The target is a YlxR domain-containing protein.

Target sequence: MEPVRTCVGCRARAPRSALLRVVSIDSILVPDERATMPGRGAWVHKTPACVDTALRRRAFVRALRVSGPLDAQTLENRLNGYGNKVNGSK

Starting nanobody sequence: QVQLVESGGGLVQAGGSLRLSCAASGFTDYTLLTGWYRQAPGKEREFVAAISSRGGSTYYADSVKGRFTISRDNAKNTVYLQMNSLKPEDTAVYYCAVKDLTGNGPPVLYDYWGQGTQVTVSS

Computed backbone of the complex, before any changes:
Amino acid sequence: MEPVRTCVGCRARAPRSALLRVVSIDSILVPDERATMPGRGAWVHKTPACVDTALRRRAFVRALRVSGPLDAQTLENRLNGYGNKVNGSK
Amino acid sequence: QVQLVESGGGLVQAGGSLRLSCAASGFTDYTLLTGWYRQAPGKEREFVAAISSRGGSTYYADSVKGRFTISRDNAKNTVYLQMNSLKPEDTAVYYCAVKDLTGNGPPVLYDYWGQGTQVTVSS
């Protein structure tokens, strides 16, 4: 049976495979696509709506138990299509 | 291109020590996280230890805490894994891994892996 996690954006429970693990490294929010990175993680639906809600509510700060501002640019770029427009590098 | 060269593996008796090295070429200050993963025969690859580049934060799997120490020598662009009190269950191929932020536009996260170095701990 696949583990269930709570999305930090919308607060709904979902199978782990439906969610993106996010970690904080040096105050940068980093998408952990394969859930192999160290540290405390937060889970969020792979949608801009859930990520934007989590950012607006400061849910990553709370869930990751970190202080200070977090740089969300890499996470936002992953979900908002910037990678697709410039993603000849993916 | 980023290249990673691992060294320091070998055969050692239980209770002994080894120091693994991961020397990087082509790296810049954009490196986010450097670490070690290991894979024993018939098992999935598992996280061992990592060190972040800017904050110097260290991370360890529970199975190695207190026995392994990760460190970085910025002058040599090298990350070390000091492995003490080795146990037969530490036997695995150890891989160096780097997460890097690159790109001229929005930052993109890339994974780089070394070739692996064998560690064998005999009882």

All structures and binding outcomes here are computed predictions, not measurements.

Step 1 makes G103R+P106G+P107G in the nanobody's CDR3, and predicted binding stays about the same. The prolines lay against target Q73, N77 and Y82. In a shifted pose, G106 makes a backbone hydrogen bond to N77, perhaps offsetting the lost packing, while G107 only grazes the target and R103 finds no lasting partner. The starting sequence remains the working design.

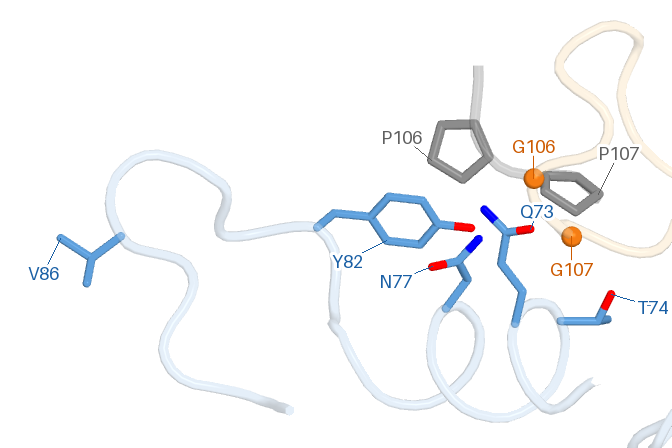
P106G+P107G near target Q73, N77 and Y82, with old side chains gray, new ones orange and target residues blue. Only one of the repeated predictions is pictured each time, with dashes for its possible hydrogen bonds; a bond that most other predictions lack is treated as absent in the text.

Step 2, G55K+Y59N+Y110R, is predicted to boost binding. In CDR2, K55 keeps the backbone hydrogen bond to target D26, and now also rests against that residue and hydrogen-bonds to neighboring S27. N59 retains target P38 but loses I25, and position 110 has no stable contact before or after. Elsewhere, binder R54 gains a bond to the D26 backbone and L101 meets target T74. A fuller grip on the D26 loop may explain the gain, though no substitution is isolated. All three enter the working design.

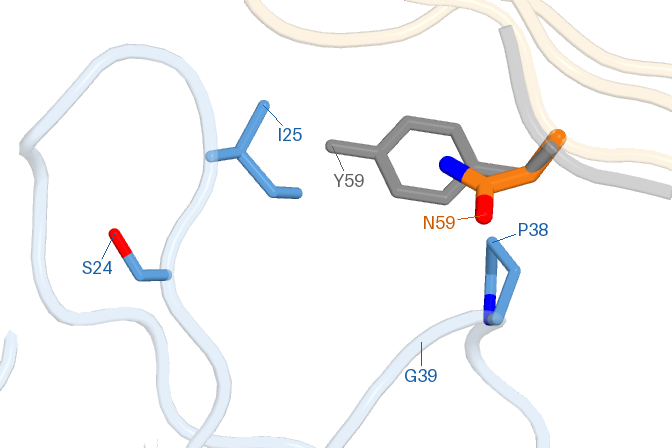
Y59N beside target I25 and P38.

Step 3 tries P107G alone, and the variant is predicted to bind more weakly. Proline sat against target Q73 and bonded through its backbone to N77, whereas glycine only brushes T74 and N77. Added flexibility may loosen CDR3 on this helix, although the same substitution was tolerated alongside the others in step 1.

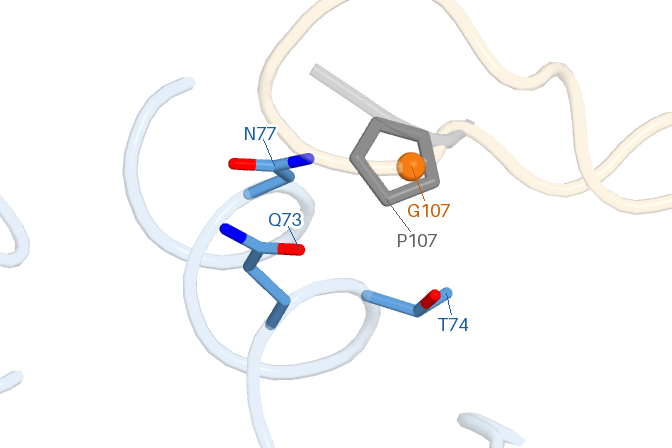
P107G beside target Q73, T74 and N77.

Step 4, S53H+L101W, is predicted to diminish binding sharply. H53 loses serine's backbone hydrogen bond to target D26, and W101 scarcely reaches target T74, where leucine had packed. Binder P107 and L109 lose packing too, suggesting that one or both larger side chains disturb the fit.

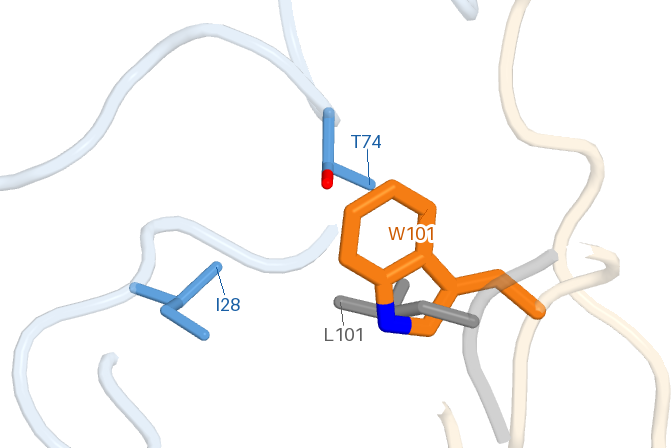
L101W near target I28 and T74.

With L32A+L109M in step 5, the nanobody is predicted to bind more weakly. M109 still covers target V30, but A32 in CDR1 gives up most of leucine's contact with target I25. Lost hydrophobic packing is a plausible cause, though methionine may contribute.

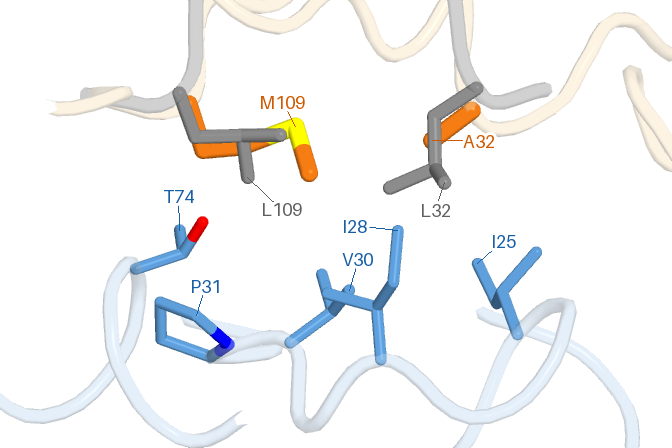
L32A+L109M around target I25, V30 and P31.

Step 6 introduces L32F+P107K, which is predicted to diminish binding greatly. Neither new residue holds a contact, so position 32 loses target I25 and position 107 loses target Q73 and N77. Phenylalanine is hydrophobic like leucine, but its rigid ring may be the wrong shape here.

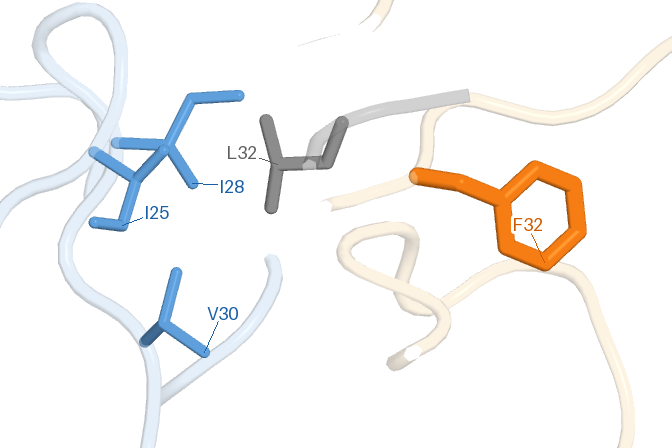
L32F near target I25, I28 and V30.

The step 7 variant, S57T+N59I+V108A, is predicted to bind more weakly. T57 gains a hydrogen bond to target D26, I59 adds target I25 to its P38 contact, and position 108 remains unengaged. These local gains do not explain the decline, but the nanobody also adopts a different pose.

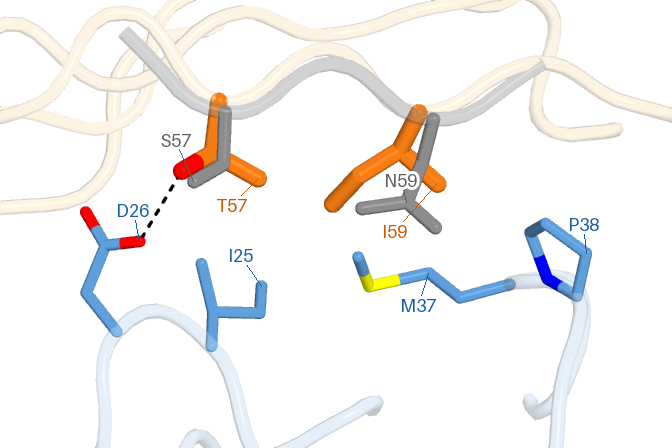
S57T+N59I near target I25, D26 and P38, with the old binder superimposed on the new pose.

Step 8, S57A+N59T+L109R, is predicted to diminish binding severely. The variant cannot be placed reliably, so its contacts are unknown. Previously, S57 skimmed target D26, N59 met P38 and L109 covered V30. Putting a charge against that nonpolar valine could be costly.

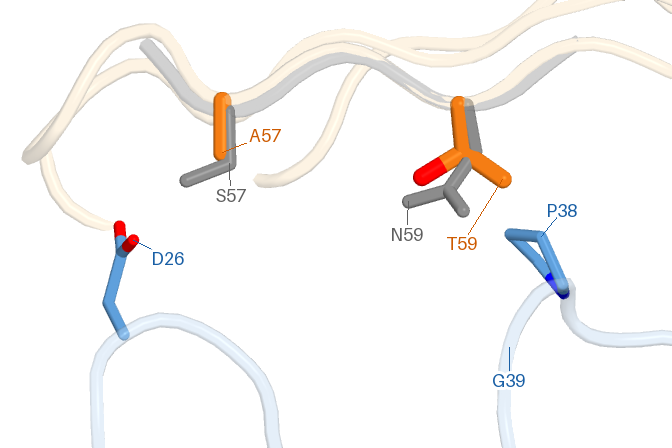
S57A+N59T near target D26 and P38, with the variant superimposed on the earlier pose.

In step 9, K55R+L101A+L109F gives a nanobody predicted to bind far more weakly. Again no dependable pose emerges. The replaced residues engaged target D26 and S27, T74, and V30 respectively, so several patches change together and none can be singled out.

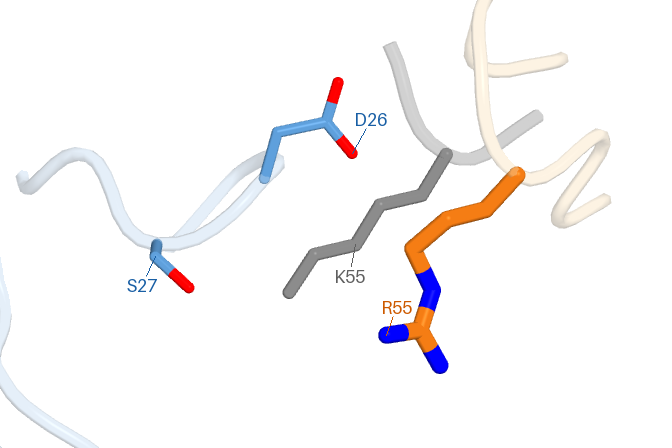
K55R near target D26 and S27, with the variant superimposed on the earlier pose.

Step 10, G105R, is predicted to diminish binding. Neither residue touches the target consistently, so direct contacts offer no explanation. Glycine may allow a CDR3 backbone shape that arginine disfavors.

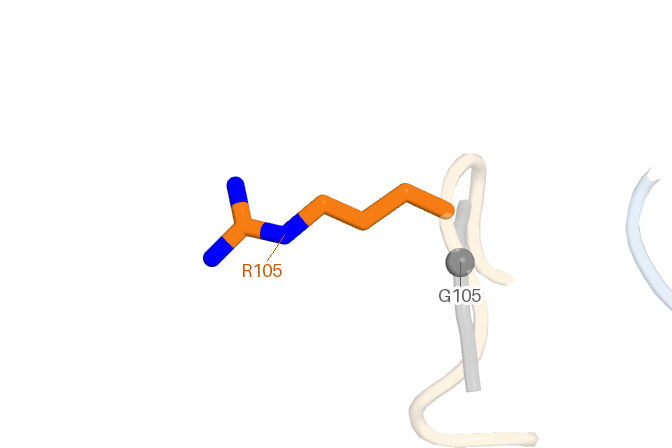
G105R, with no target residue near enough to draw.

Step 11 combines N59A+K99V+L101V, and the result is predicted to bind much more weakly. A59 and V99 keep their respective contacts with target P38 and M37, but the shorter V101 hardly reaches T74. The pose shifts, and binder L32 lets go of target I25. Shortening several side chains together may leave the surfaces poorly matched.

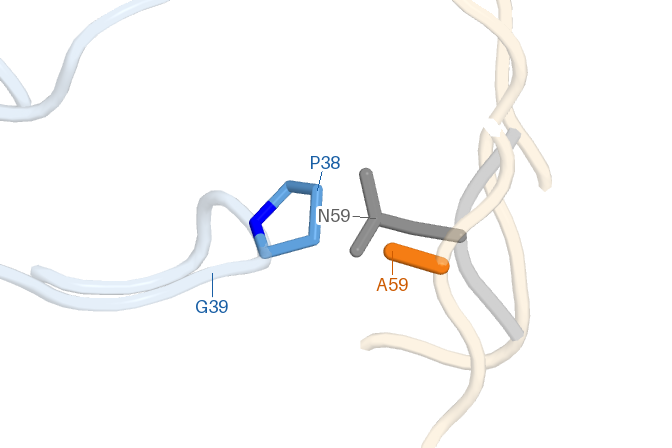
N59A beside target P38 and G39.

Step 12, R54K+K99I, leaves predicted binding essentially unchanged and is not adopted. K54 loses arginine's bond to the backbone of target D26, but keeps its own backbone bond and packing there. I99 lies against target M37 as lysine did, suggesting that this contact depends on hydrocarbon more than charge.

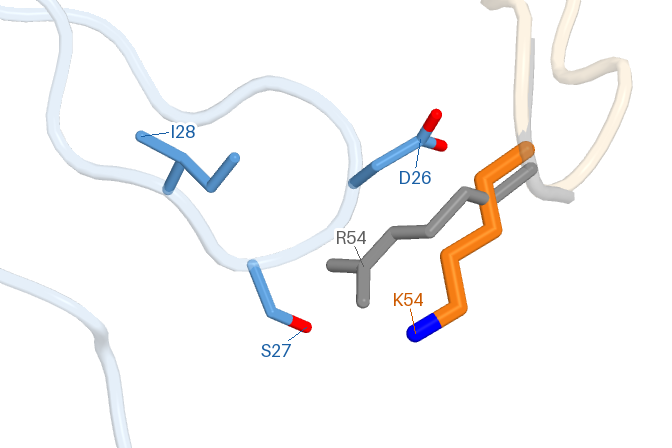
R54K beside target D26, S27 and I28.

P107T, in step 13, is predicted to make little difference to binding, and proline stays. Threonine gives up packing against target Q73 but preserves the backbone hydrogen bond to N77. Binder R54 loses its bond to the target D26 backbone, another sign that this bond is dispensable.

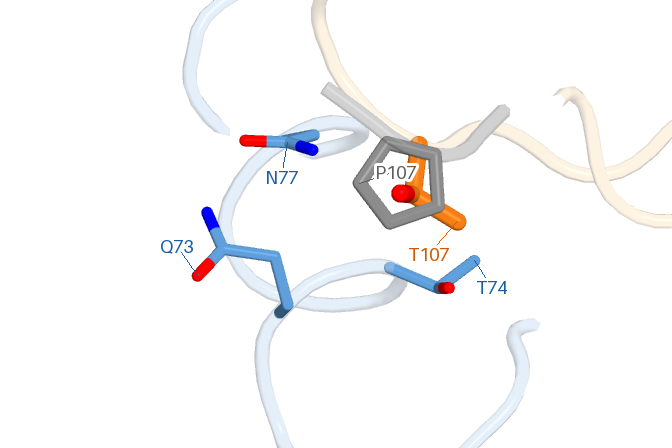
P107T beside target Q73, T74 and N77.

Step 14 makes A50L+S52G+S57G, which is predicted to diminish binding steeply. There is no trustworthy pose to inspect. S52G removes a hydroxyl from a residue that hydrogen-bonded to target D26, and leucine may crowd target P38, which A50 just touched. The two glycines could also loosen CDR2.

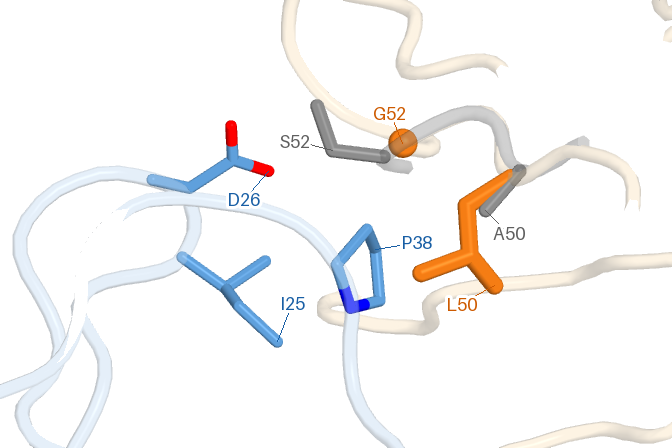
A50L+S52G near target I25, D26 and P38, with the variant superimposed on the earlier pose.

After S53T+K55I in step 15, the nanobody is predicted to bind more weakly. I55 keeps the backbone bond and packing at target D26, but its nonpolar side chain cannot hydrogen-bond to S27. T53 also loses serine's backbone bond to D26. Either change could matter.

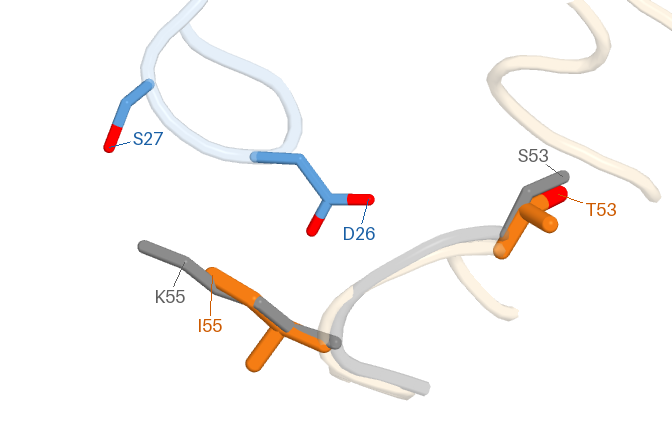
S53T+K55I beside target D26 and S27.

Step 16, S53G+N59Y, is predicted to boost binding. The restored tyrosine spans target I25 and P38, where asparagine reached only P38, and binder L32 regains target V30. G53 loses the backbone bond to target D26, so broader nonpolar packing may outweigh that loss. Both substitutions join the working design. Y59N belonged to a favorable set in step 2, but that never showed it was helpful itself.

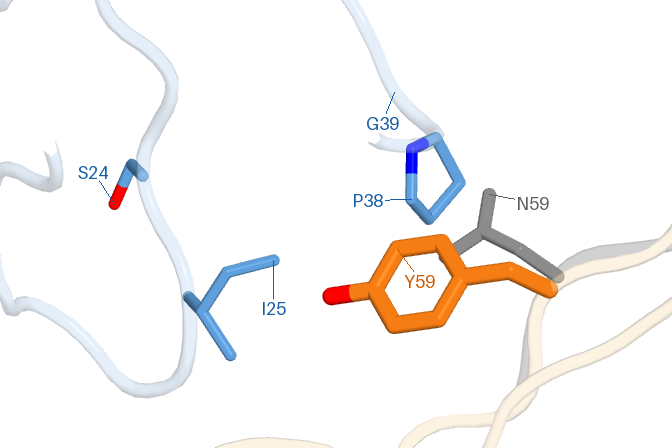
N59Y beside target I25 and P38.

Step 17 tries P107N, with predicted binding about level. N107 loses proline's contacts with target Q73 and N77, while neighboring V108 settles against target T74 and N77, possibly compensating. The working design keeps proline.

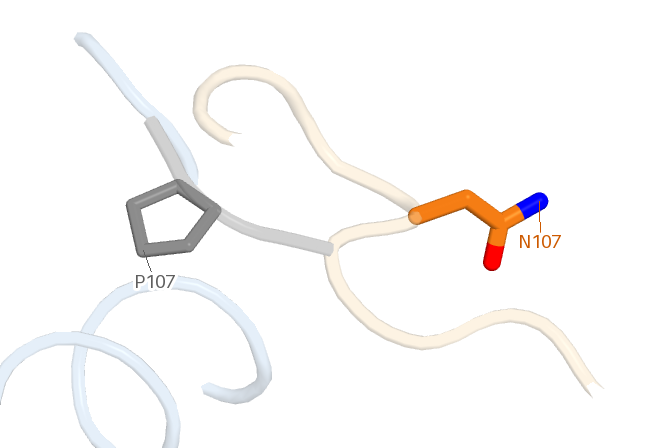
P107N, with the old binder superimposed on the new pose and no target residue near enough to draw.

With P106F in step 18, the nanobody is predicted to bind more tightly. Proline touched target Y82, whereas phenylalanine lies against both Y82 and N77. Binder G105 gains a backbone hydrogen bond to target Q73, and L109 extends to target P31. This lone substitution earns the credit, probably because its broad ring covers more of the helical surface and helps seat CDR3. It is carried forward.

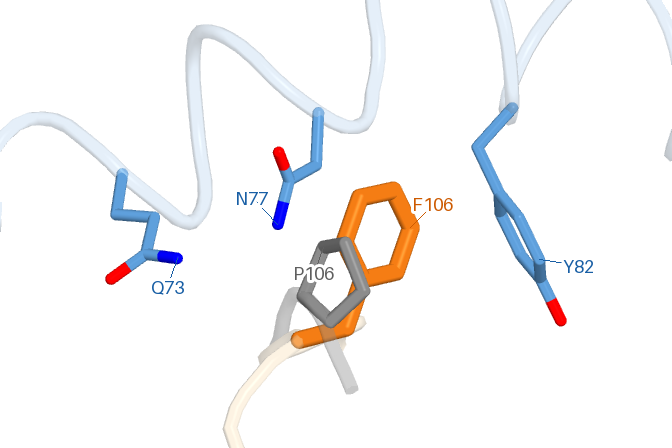
P106F beside target Q73, N77 and Y82.

The best design overall carries S53G+G55K+P106F+Y110R, with position 59 back to tyrosine, and is predicted to bind far more tightly than the starting nanobody.

Final sequence: QVQLVESGGGLVQAGGSLRLSCAASGFTDYTLLTGWYRQAPGKEREFVAAISGRKGSTYYADSVKGRFTISRDNAKNTVYLQMNSLKPEDTAVYYCAVKDLTGNGFPVLRDYWGQGTQVTVSS

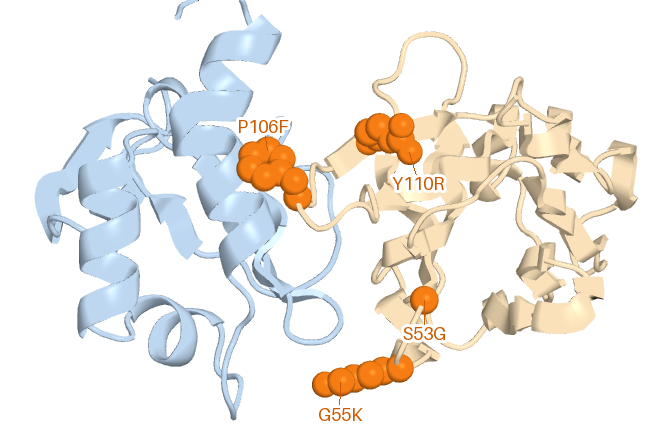
The whole final complex, with the target pale blue, the binder pale orange and side chains that differ from the start as orange spheres.

Against this target, the predictions favor hydrogen bonds around the D26 and S27 loop and well-fitted packing elsewhere. On that loop, they favor serine at binder position 52, backbone bonds from 54 and 55, and a lysine at 55 that reaches S27. Arginine or lysine appears acceptable at 54, while 53 is best kept small.

For the target's nonpolar I25, V30 and P38, the favored design offers leucines at 32, 33 and 109 and aromatic rings at 47 and 59. Binder Y37 hydrogen-bonds to the backbone of target T36, and lysine or isoleucine at 99 can cover target M37. Positions 33, 37 and 47 were never varied, so their roles rest on modelled contacts alone. Along the target's helical surface from Q73 to Y82, the predictions favor leucine at 101, glycine at 105 and phenylalanine at 106, with proline, threonine or asparagine tolerated at 107.

They argue against G105R and against P107G on its own. Less certainly, because these changes came in combinations, they also disfavor resizing the leucines at 32 and 101, putting charge or a ring at 109, and stripping the serines at 52 and 57 while enlarging position 50.